The starting design is a helical minibinder of 73 residues, modelled with its second and third helices lying against a largely helical face of its target, a PhoU domain-containing protein. All structures and binding effects described here are computed, and none has been measured.

The target sequence is: MILHCNYEEMQALRSGARAVLGVEDAPSCGVVAPPRARARVQDLLSTLEGDLSLSTLAEQEACEEAIRTILACALAEMDAAVLALHPAAEKAVAAYFDYAHVRAVLGRLEEMGSHMRALIEVVTGGPADEQSALTFAFPD

The starting binder sequence is: MSEDDLAQIRANARRAVALLTSDSPAERLAGERFRLDVSNDFFDRNPGLFFEYLRAFRLAYRAAKRAHDEARR

Predicted structure:
Amino acid sequence: MILHCNYEEMQALRSGARAVLGVEDAPSCGVVAPPRARARVQDLLSTLEGDLSLSTLAEQEACEEAIRTILACALAEMDAAVLALHPAAEKAVAAYFDYAHVRAVLGRLEEMGSHMRALIEVVTGGPADEQSALTFAFPD
Amino acid sequence: MSEDDLAQIRANARRAVALLTSDSPAERLAGERFRLDVSNDFFDRNPGLFFEYLRAFRLAYRAAKRAHDEARR
Repeated sequence: MILHCNYEEMQALRSGARAVLGVEDAPSCGVVAPPRARARVQDLLSTLEGDLSLSTLAEQEACEEAIRTILACALAEMDAAVLALHPAAEKAVAAYFDYAHVRAVLGRLEEMGSHMRALIEVVTGGPADEQSALTFAFPD
Repeated sequence: MSEDDLAQIRANARRAVALLTSDSPAERLAGERFRLDVSNDFFDRNPGLFFEYLRAFRLAYRAAKRAHDEARR
């Protein structure tokens, strides 16, 4: 299944992912992502080429974890910047729009997850266990 | 921003403090998720109040953290 992302959404995702990952000498924000969440963010960044192709519910859930990590880090950075620095209007507006773009992607991704679960139920008559649901392969 | 909004922000900040200062990593993760969810819910309902919200939540969090720390002494 395909999640479509426009240019602004792709740029916001890349920037957010780099903020989570790209401060190897120090945490990029007050929210230090655990190793699993960092791995999810790295995988997302490595596959960002436009639209997101998600073949299983497990892939969709991993993508959600990555994007929620990006949002948590971005929220913490904006909170600190807004209160501490009288944000320059330009930087504050840009950060808000990037955050809003990533939120929009998360919303559509969550809807896709709901549709995947509903379709698995229809196709299988109810999966035997969670692992069967997670590994069910969706055609494009 | 209404007084009802501020009361809700203060309540959410107290819960966030309790979760984010827990010795349990699972509770700290739940706290980050909770803060994100309540903040996004507010932003969806009040798009013009983004920065006002961030300031109000930060102030409420700091007040709740101070009270929490004093209660543990």

On binder helix 2, Glu32 touches target Val31, Leu36 meets target Leu71, and Phe43 lies against target Leu75 and Tyr99. Arg35 rests on target Leu75 and forms a salt bridge with Asp79, Asn40 hydrogen-bonds to target Tyr99 and leans on Arg103, and Asp44 pairs with that same arginine. On binder helix 3, Phe50 covers target Met78, Tyr96 and Tyr99, Phe51 meets target Val82 and Ala92, and Leu54 sits on target Leu75 and Met78. Binder Arg55 and Arg58 both reach target Leu83, and Arg58 also lies against target Asp79 in a salt bridge. This design is the first lead, and each mutant is built on, and compared with, the current lead.

The binder with Asp44Glu is predicted to be weaker than the current lead. Asp44 forms a salt bridge with target Arg103, whereas the mutant cannot be placed reliably on the target. Glutamate keeps the charge and adds a methylene group, so the length of the acid may matter as well as its charge.

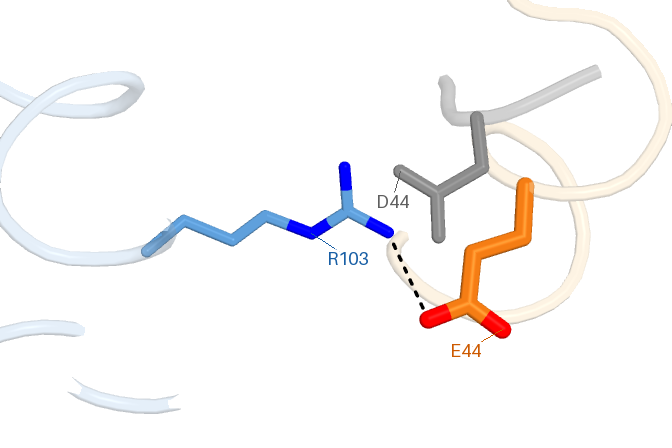
Asp44Glu is shown beside target Arg103, with the old side chain in gray, the new one in orange and the target in blue. Only one of the repeated predictions is pictured each time, with dashes for its possible hydrogen bonds; the discussion ignores those that don't recur across predictions.

For Glu32Trp, the computed effect on binding is unfavorable. Binder Glu32 touches target Val31, and with tryptophan in its place no dependable binding arrangement emerges. A bulky, rigid ring may fit poorly here, or the acid may be missed.

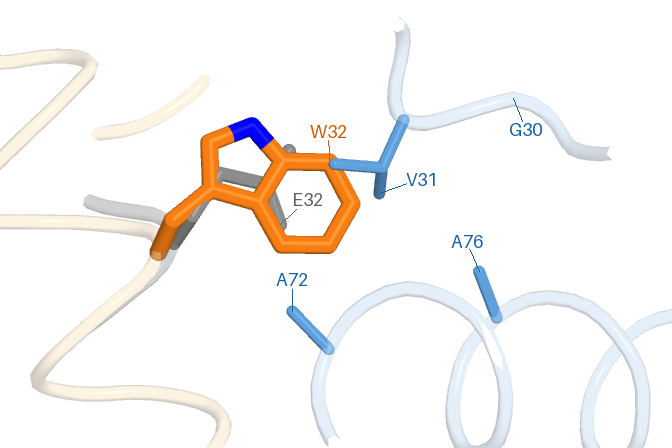
Glu32Trp is overlaid on the earlier design's pose, near target Gly30, Val31, Ala72 and Ala76.

Asn40Glu+Phe51Asn is expected to leave the binder holding the target less tightly. The changes replace the amide that bonds to target Tyr99 and the ring that rests on target Val82 and Ala92, and the mutant's placement is uncertain. A polar asparagine seems ill suited to that nonpolar patch, although either change could be responsible.

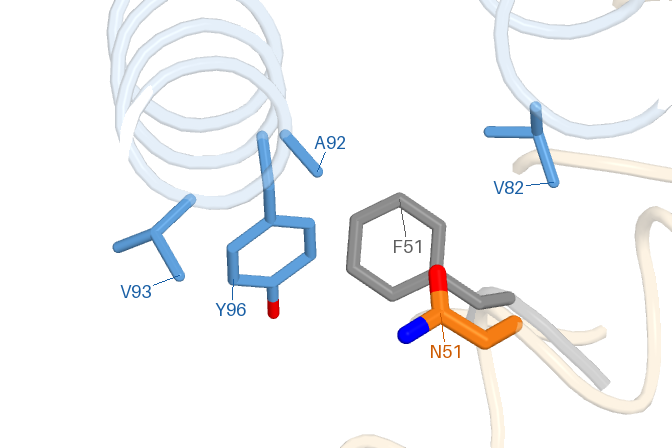
Phe51Asn is overlaid on the earlier design's pose, near target Val82, Ala92, Val93 and Tyr96.

Phe50Val appears to have little effect on predicted binding. Phe50 lies against target Met78, Tyr96 and Tyr99, but the mutant is too uncertainly positioned to show what valine touches. The large ring seems dispensable in this background, though removing it brings no gain and the starting design remains the lead.

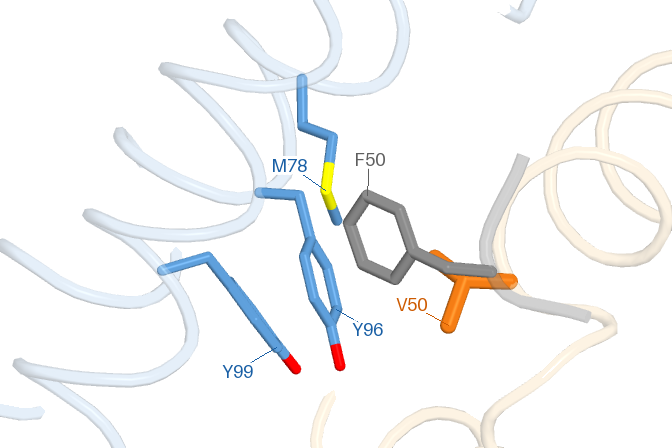
Phe50Val is shown with target Met78, Tyr96 and Tyr99.

The mutant carrying Asn40Val+Phe51Leu is modelled as a weaker binder than the current lead. Valine cannot make the side-chain hydrogen bond to target Tyr99, and leucine offers target Val82 and Ala92 a branched chain in place of a flat ring. No trustworthy complex results, and the contributions of the two changes cannot be separated.

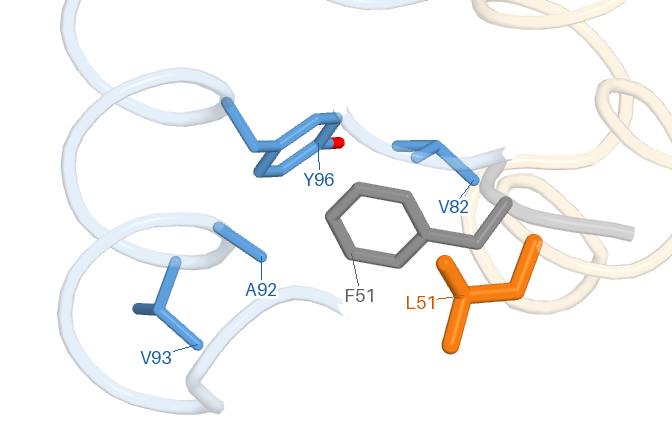
Phe51Leu is superimposed on the earlier design's pose, beside target Val82, Ala92, Val93 and Tyr96.

The predicted effect of Asn40Gln is unfavorable for binding. Asn40 bonds to target Tyr99 and leans on Arg103, while the glutamine mutant has no well-defined position on the target. Since the amide is retained, one inference is that a polar group carried farther from the backbone suits this site poorly.

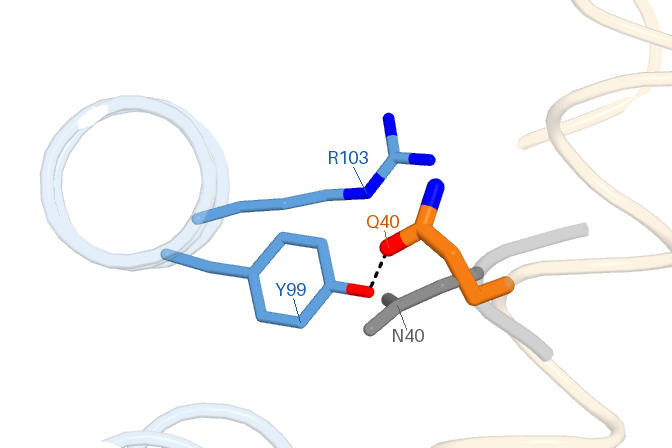
Asn40Gln is shown with target Tyr99 and Arg103.

By the calculation, Leu54His probably leaves the binder less tightly bound. Leu54 sits on target Leu75 and Met78, both hydrophobic, and the mutant yields no reliable contacts to compare. A polar imidazole would plausibly pay a price for leaving water to lie on such a surface.

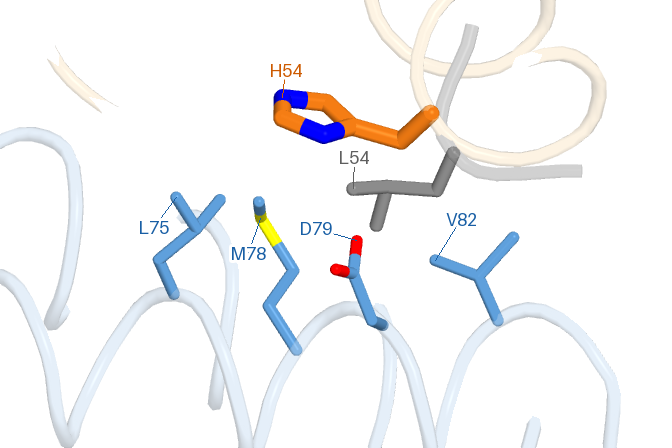
Leu54His is shown among target Leu75, Met78, Asp79 and Val82.

Asn40Ile appears to improve predicted binding greatly. Isoleucine gives up the hydrogen bond to target Tyr99, keeps the contact with Arg103 and reaches Leu71. Nearby, binder Leu36 now meets target Ala72, binder Ser39 meets target Leu75, and binder Phe43 meets target Met78. In exchange, Glu32 leaves target Val31, and Arg58 lies less closely against target Asp79, although their salt bridge remains.

The likely explanation is that a nonpolar side chain spanning target Leu71 and the aliphatic stem of Arg103 is worth more than the hydrogen bond. The earlier valine may have been too short, or its effect may have been masked by Phe51Leu. Asn40Ile is carried forward, and this mutant becomes the current lead.

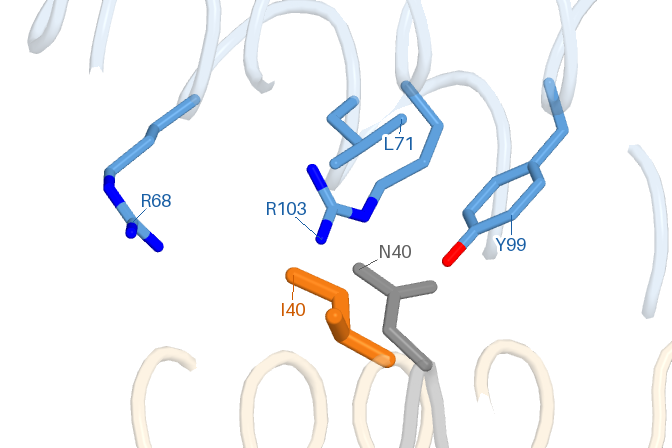
Asn40Ile is shown with target Arg68, Leu71, Tyr99 and Arg103.

The binder with Phe50Ser is predicted to be comparable to the current lead. In that lead Phe50 covers target Met78, Ala92, Val93 and Tyr96, of which serine retains only Tyr96. Binder Phe51 picks up target Met78 and Tyr96, while binder Leu54 loses target Val82. The neighboring ring may therefore compensate for the missing one. The change is not kept.

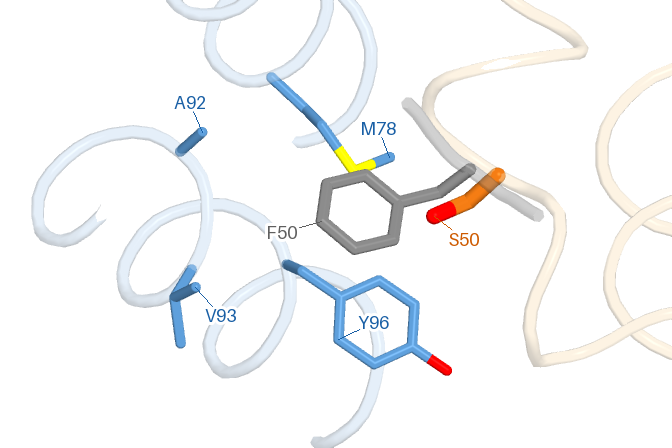
Phe50Ser is shown with target Met78, Ala92, Val93 and Tyr96.

For Phe51Asp+Lys65Phe, the modelled effect on binding is strongly unfavorable. Binder Phe51 rests on target Val82, binder Lys65 has no lasting contact, and the mutant cannot be positioned with any assurance. Placing a charge against a nonpolar patch is the more obvious suspect, but a contribution from Lys65Phe cannot be excluded.

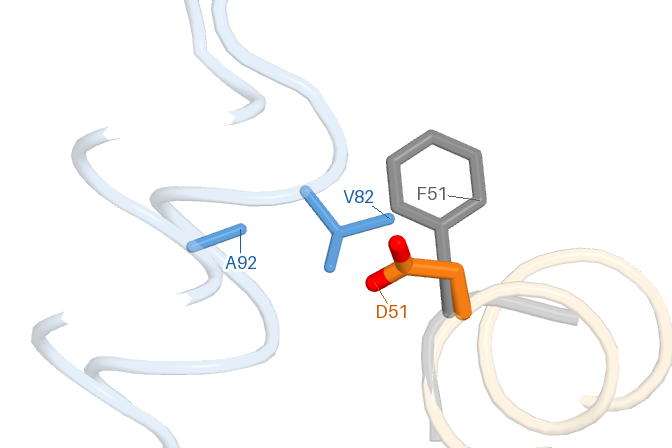
Phe51Asp is overlaid on the earlier design's pose, next to target Val82 and Ala92.

Phe43Met+Arg58Leu is expected to leave the binder holding the target more tightly. Met43 keeps the ring's contacts with target Met78 and Tyr99 but releases Leu75, which binder Arg35 now touches. Leu58 forfeits the salt bridge to target Asp79 and instead lies across Asp79, Val82 and Leu83. Elsewhere, binder Phe50 loses target Met78 and binder Leu54 loses target Asp79.

Leucine may match the hydrophobic surface of target Val82 and Leu83 better than arginine does, and flexible methionine may settle more easily than a rigid ring. Neither change is tested alone, so the gain belongs to the pair. Both join Asn40Ile in the current lead.

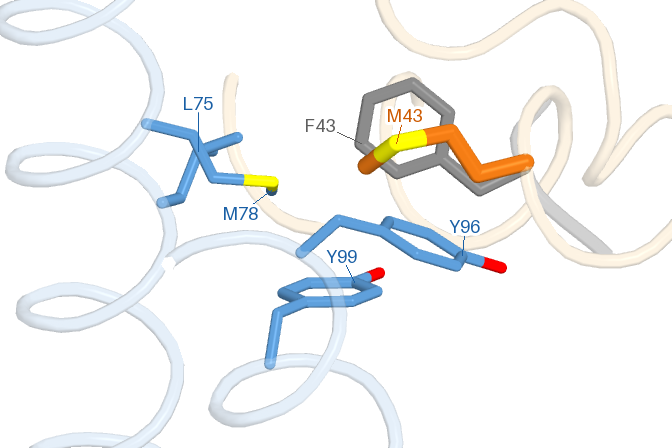
Phe43Met is shown with target Leu75, Met78, Tyr96 and Tyr99.

Phe50Val+Glu52Asp appears to impair computed binding. Phe50 now covers target Ala92, Val93 and Tyr96, whereas valine reaches only Tyr96, and neither acid at binder position 52 holds a contact. The lost packing is a plausible cause. Because smaller residues were tolerated at position 50 earlier, either the ring matters more in this lead or Glu52Asp carries a cost of its own.

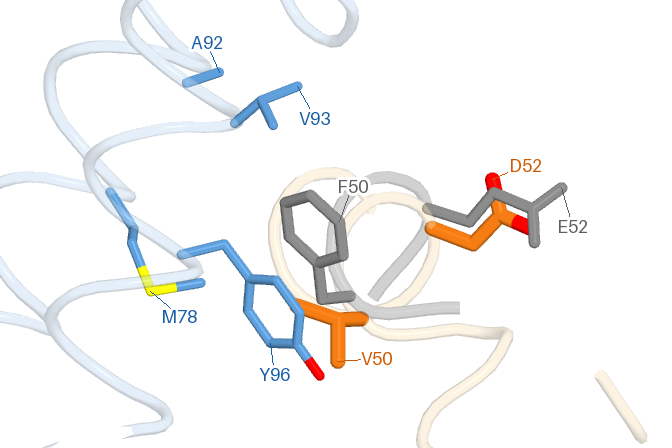
Phe50Val+Glu52Asp is shown with target Met78, Ala92, Val93 and Tyr96.

The mutant carrying Leu36Val+Phe51Ile is predicted to be a far weaker binder than the current lead. Leu36 normally meets target Leu71 and Ala72, and Phe51 meets target Val82 and Ala92, but the mutant finds no convincing placement. Both replacements are smaller and beta-branched, so they may reach less far and favor a helix less. Their separate shares are unknown.

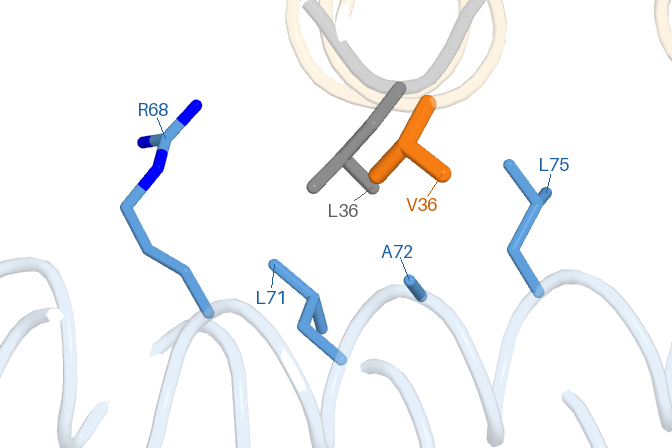
Leu36Val is superimposed on the earlier design's pose, near target Arg68, Leu71, Ala72 and Leu75.

The computed effect of Glu32Met+Glu52Asp is strongly unfavorable for binding. Binder Glu32 only grazes target Val32, whereas Met32 lies against target Val31 and Ala72; binder position 52 still has no steady partner. The binder shifts, so that its Leu36 trades target Ala72 for Arg68 and its Phe50 regains target Met78, while Ile40 loses target Leu71 and Met43 loses target Met78. The new methionine contacts may thus come at the expense of more valuable central packing.

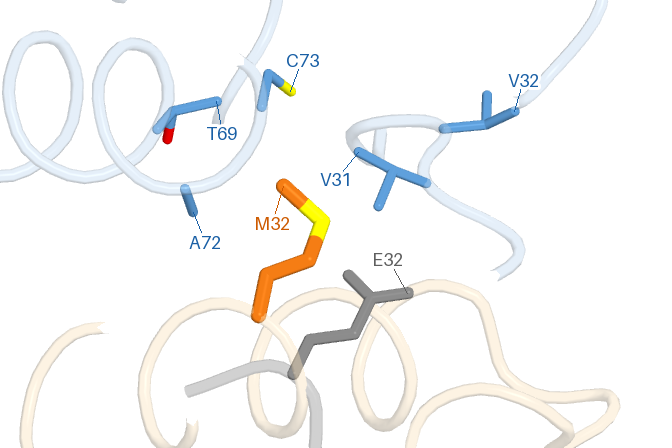
Glu32Met is shown with target Val31, Val32, Thr69, Ala72 and Cys73.

In the model, Ala16Tyr+Lys65Leu probably leaves the binder about as tightly bound as before. Neither position 16 on binder helix 1 nor position 65 on helix 3 engages the target steadily, before or after the change. The added hydrophobic surface presumably has nothing to meet, and the current lead stands.

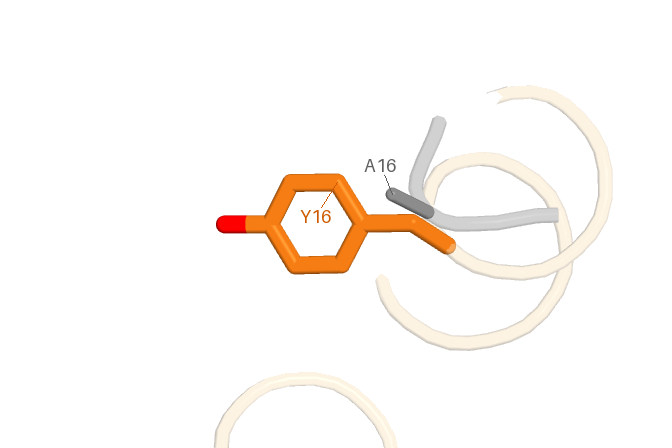
Ala16Tyr is shown with no target residue close enough to be drawn.

Leu29Glu+Phe50Val appears to weaken predicted binding. On binder helix 2, position 29 exchanges its contact with Pro34, in a target loop, for a salt bridge with target Arg36. Val50 again keeps target Tyr96 while losing Ala92 and Val93. Binder Leu36 gains target Arg68, and binder Leu58 loses target Val82. The new charge pair seems not to repay the lost nonpolar packing, though the cost cannot be assigned to one change.

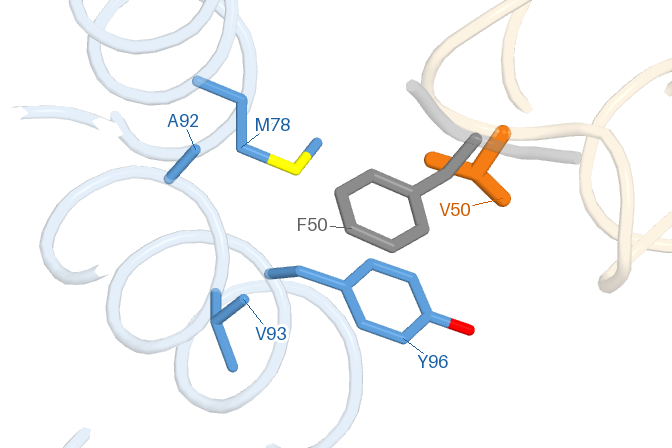
Phe50Val is shown against target Met78, Ala92, Val93 and Tyr96.

The binder with Glu32Met alone is predicted to be far weaker than the current lead. Glu32 merely brushes target Val32, yet the mutant has no dependable position on the target. This change is therefore sufficient for a large loss without Glu52Asp. So slight a contact does not explain the result, although the outcome with tryptophan also fits a preference for a charged or polar residue here.

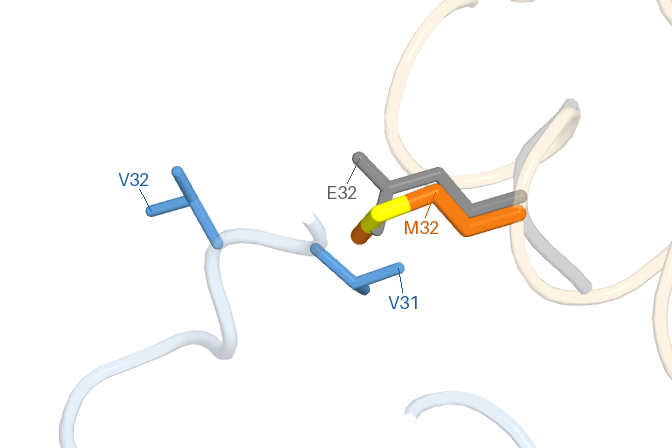
Glu32Met is shown beside target Val31 and Val32.

For Leu29Ile+Phe50Leu, the predicted effect on binding is strongly unfavorable. Ile29 preserves the contact with target Pro34, while Leu50 keeps target Tyr96 and exchanges Ala92 and Val93 for Met78. Binder Arg33 also comes close to target Arg68. Repulsion between these positive charges and the altered packing may both contribute, and neither change is isolated.

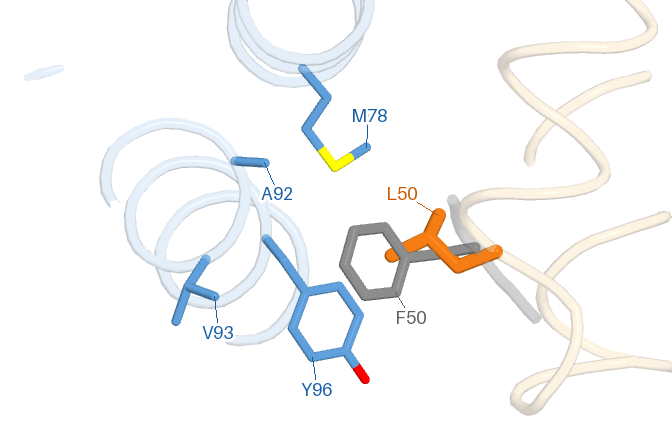
Phe50Leu is shown with target Met78, Ala92, Val93 and Tyr96.

The best design overall is Asn40Ile+Phe43Met+Arg58Leu, which is predicted to bind far better than the starting design and has a confidently modelled interface.

Its sequence is: MSEDDLAQIRANARRAVALLTSDSPAERLAGERFRLDVSIDFMDRNPGLFFEYLRAFLLAYRAAKRAHDEARR

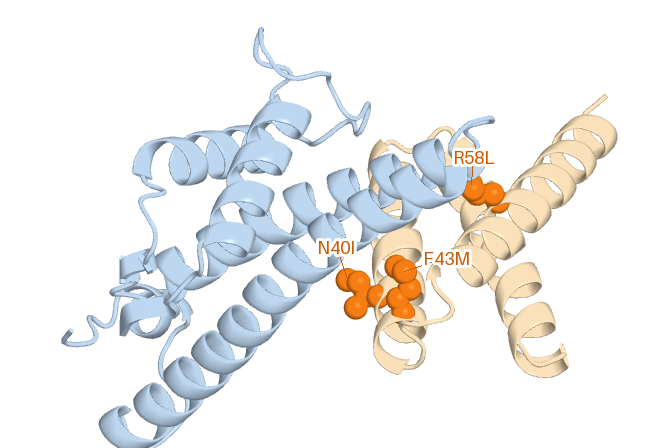
The whole final complex is shown with the target in pale blue, the binder in pale orange and the side chains that differ from the start as orange spheres.

For this target, the predictions favor a binder that presents a continuous nonpolar surface from helices 2 and 3. The clearest preference is for isoleucine at binder position 40, against target Leu71 and Arg103. Met43, on target Met78 and Tyr99, and Leu58, on target Asp79, Val82 and Leu83, are favored as a pair. Leucines at binder positions 36 and 54 and phenylalanines at 50 and 51 complete the surface, with the rings covering target Val82, Ala92, Val93 and Tyr96, while binder Leu29 reaches the target loop at Pro34. Complementary charges flank this packing: binder Arg35, Asp37 and Asp44 pair with target Asp79, Arg68 and Arg103, respectively.

The predictions argue against replacing binder Glu32 with a large hydrophobic residue, lengthening Asp44, or placing glutamine at position 40 or histidine at 54. They also counsel keeping binder Leu29, Leu36, Phe51 and, in the final background, Phe50, although that evidence comes only from paired changes. Hydrophobic residues added away from the interface bring no predicted benefit, and new contacts at its edge are not favored when they come with lost packing along the target's helices.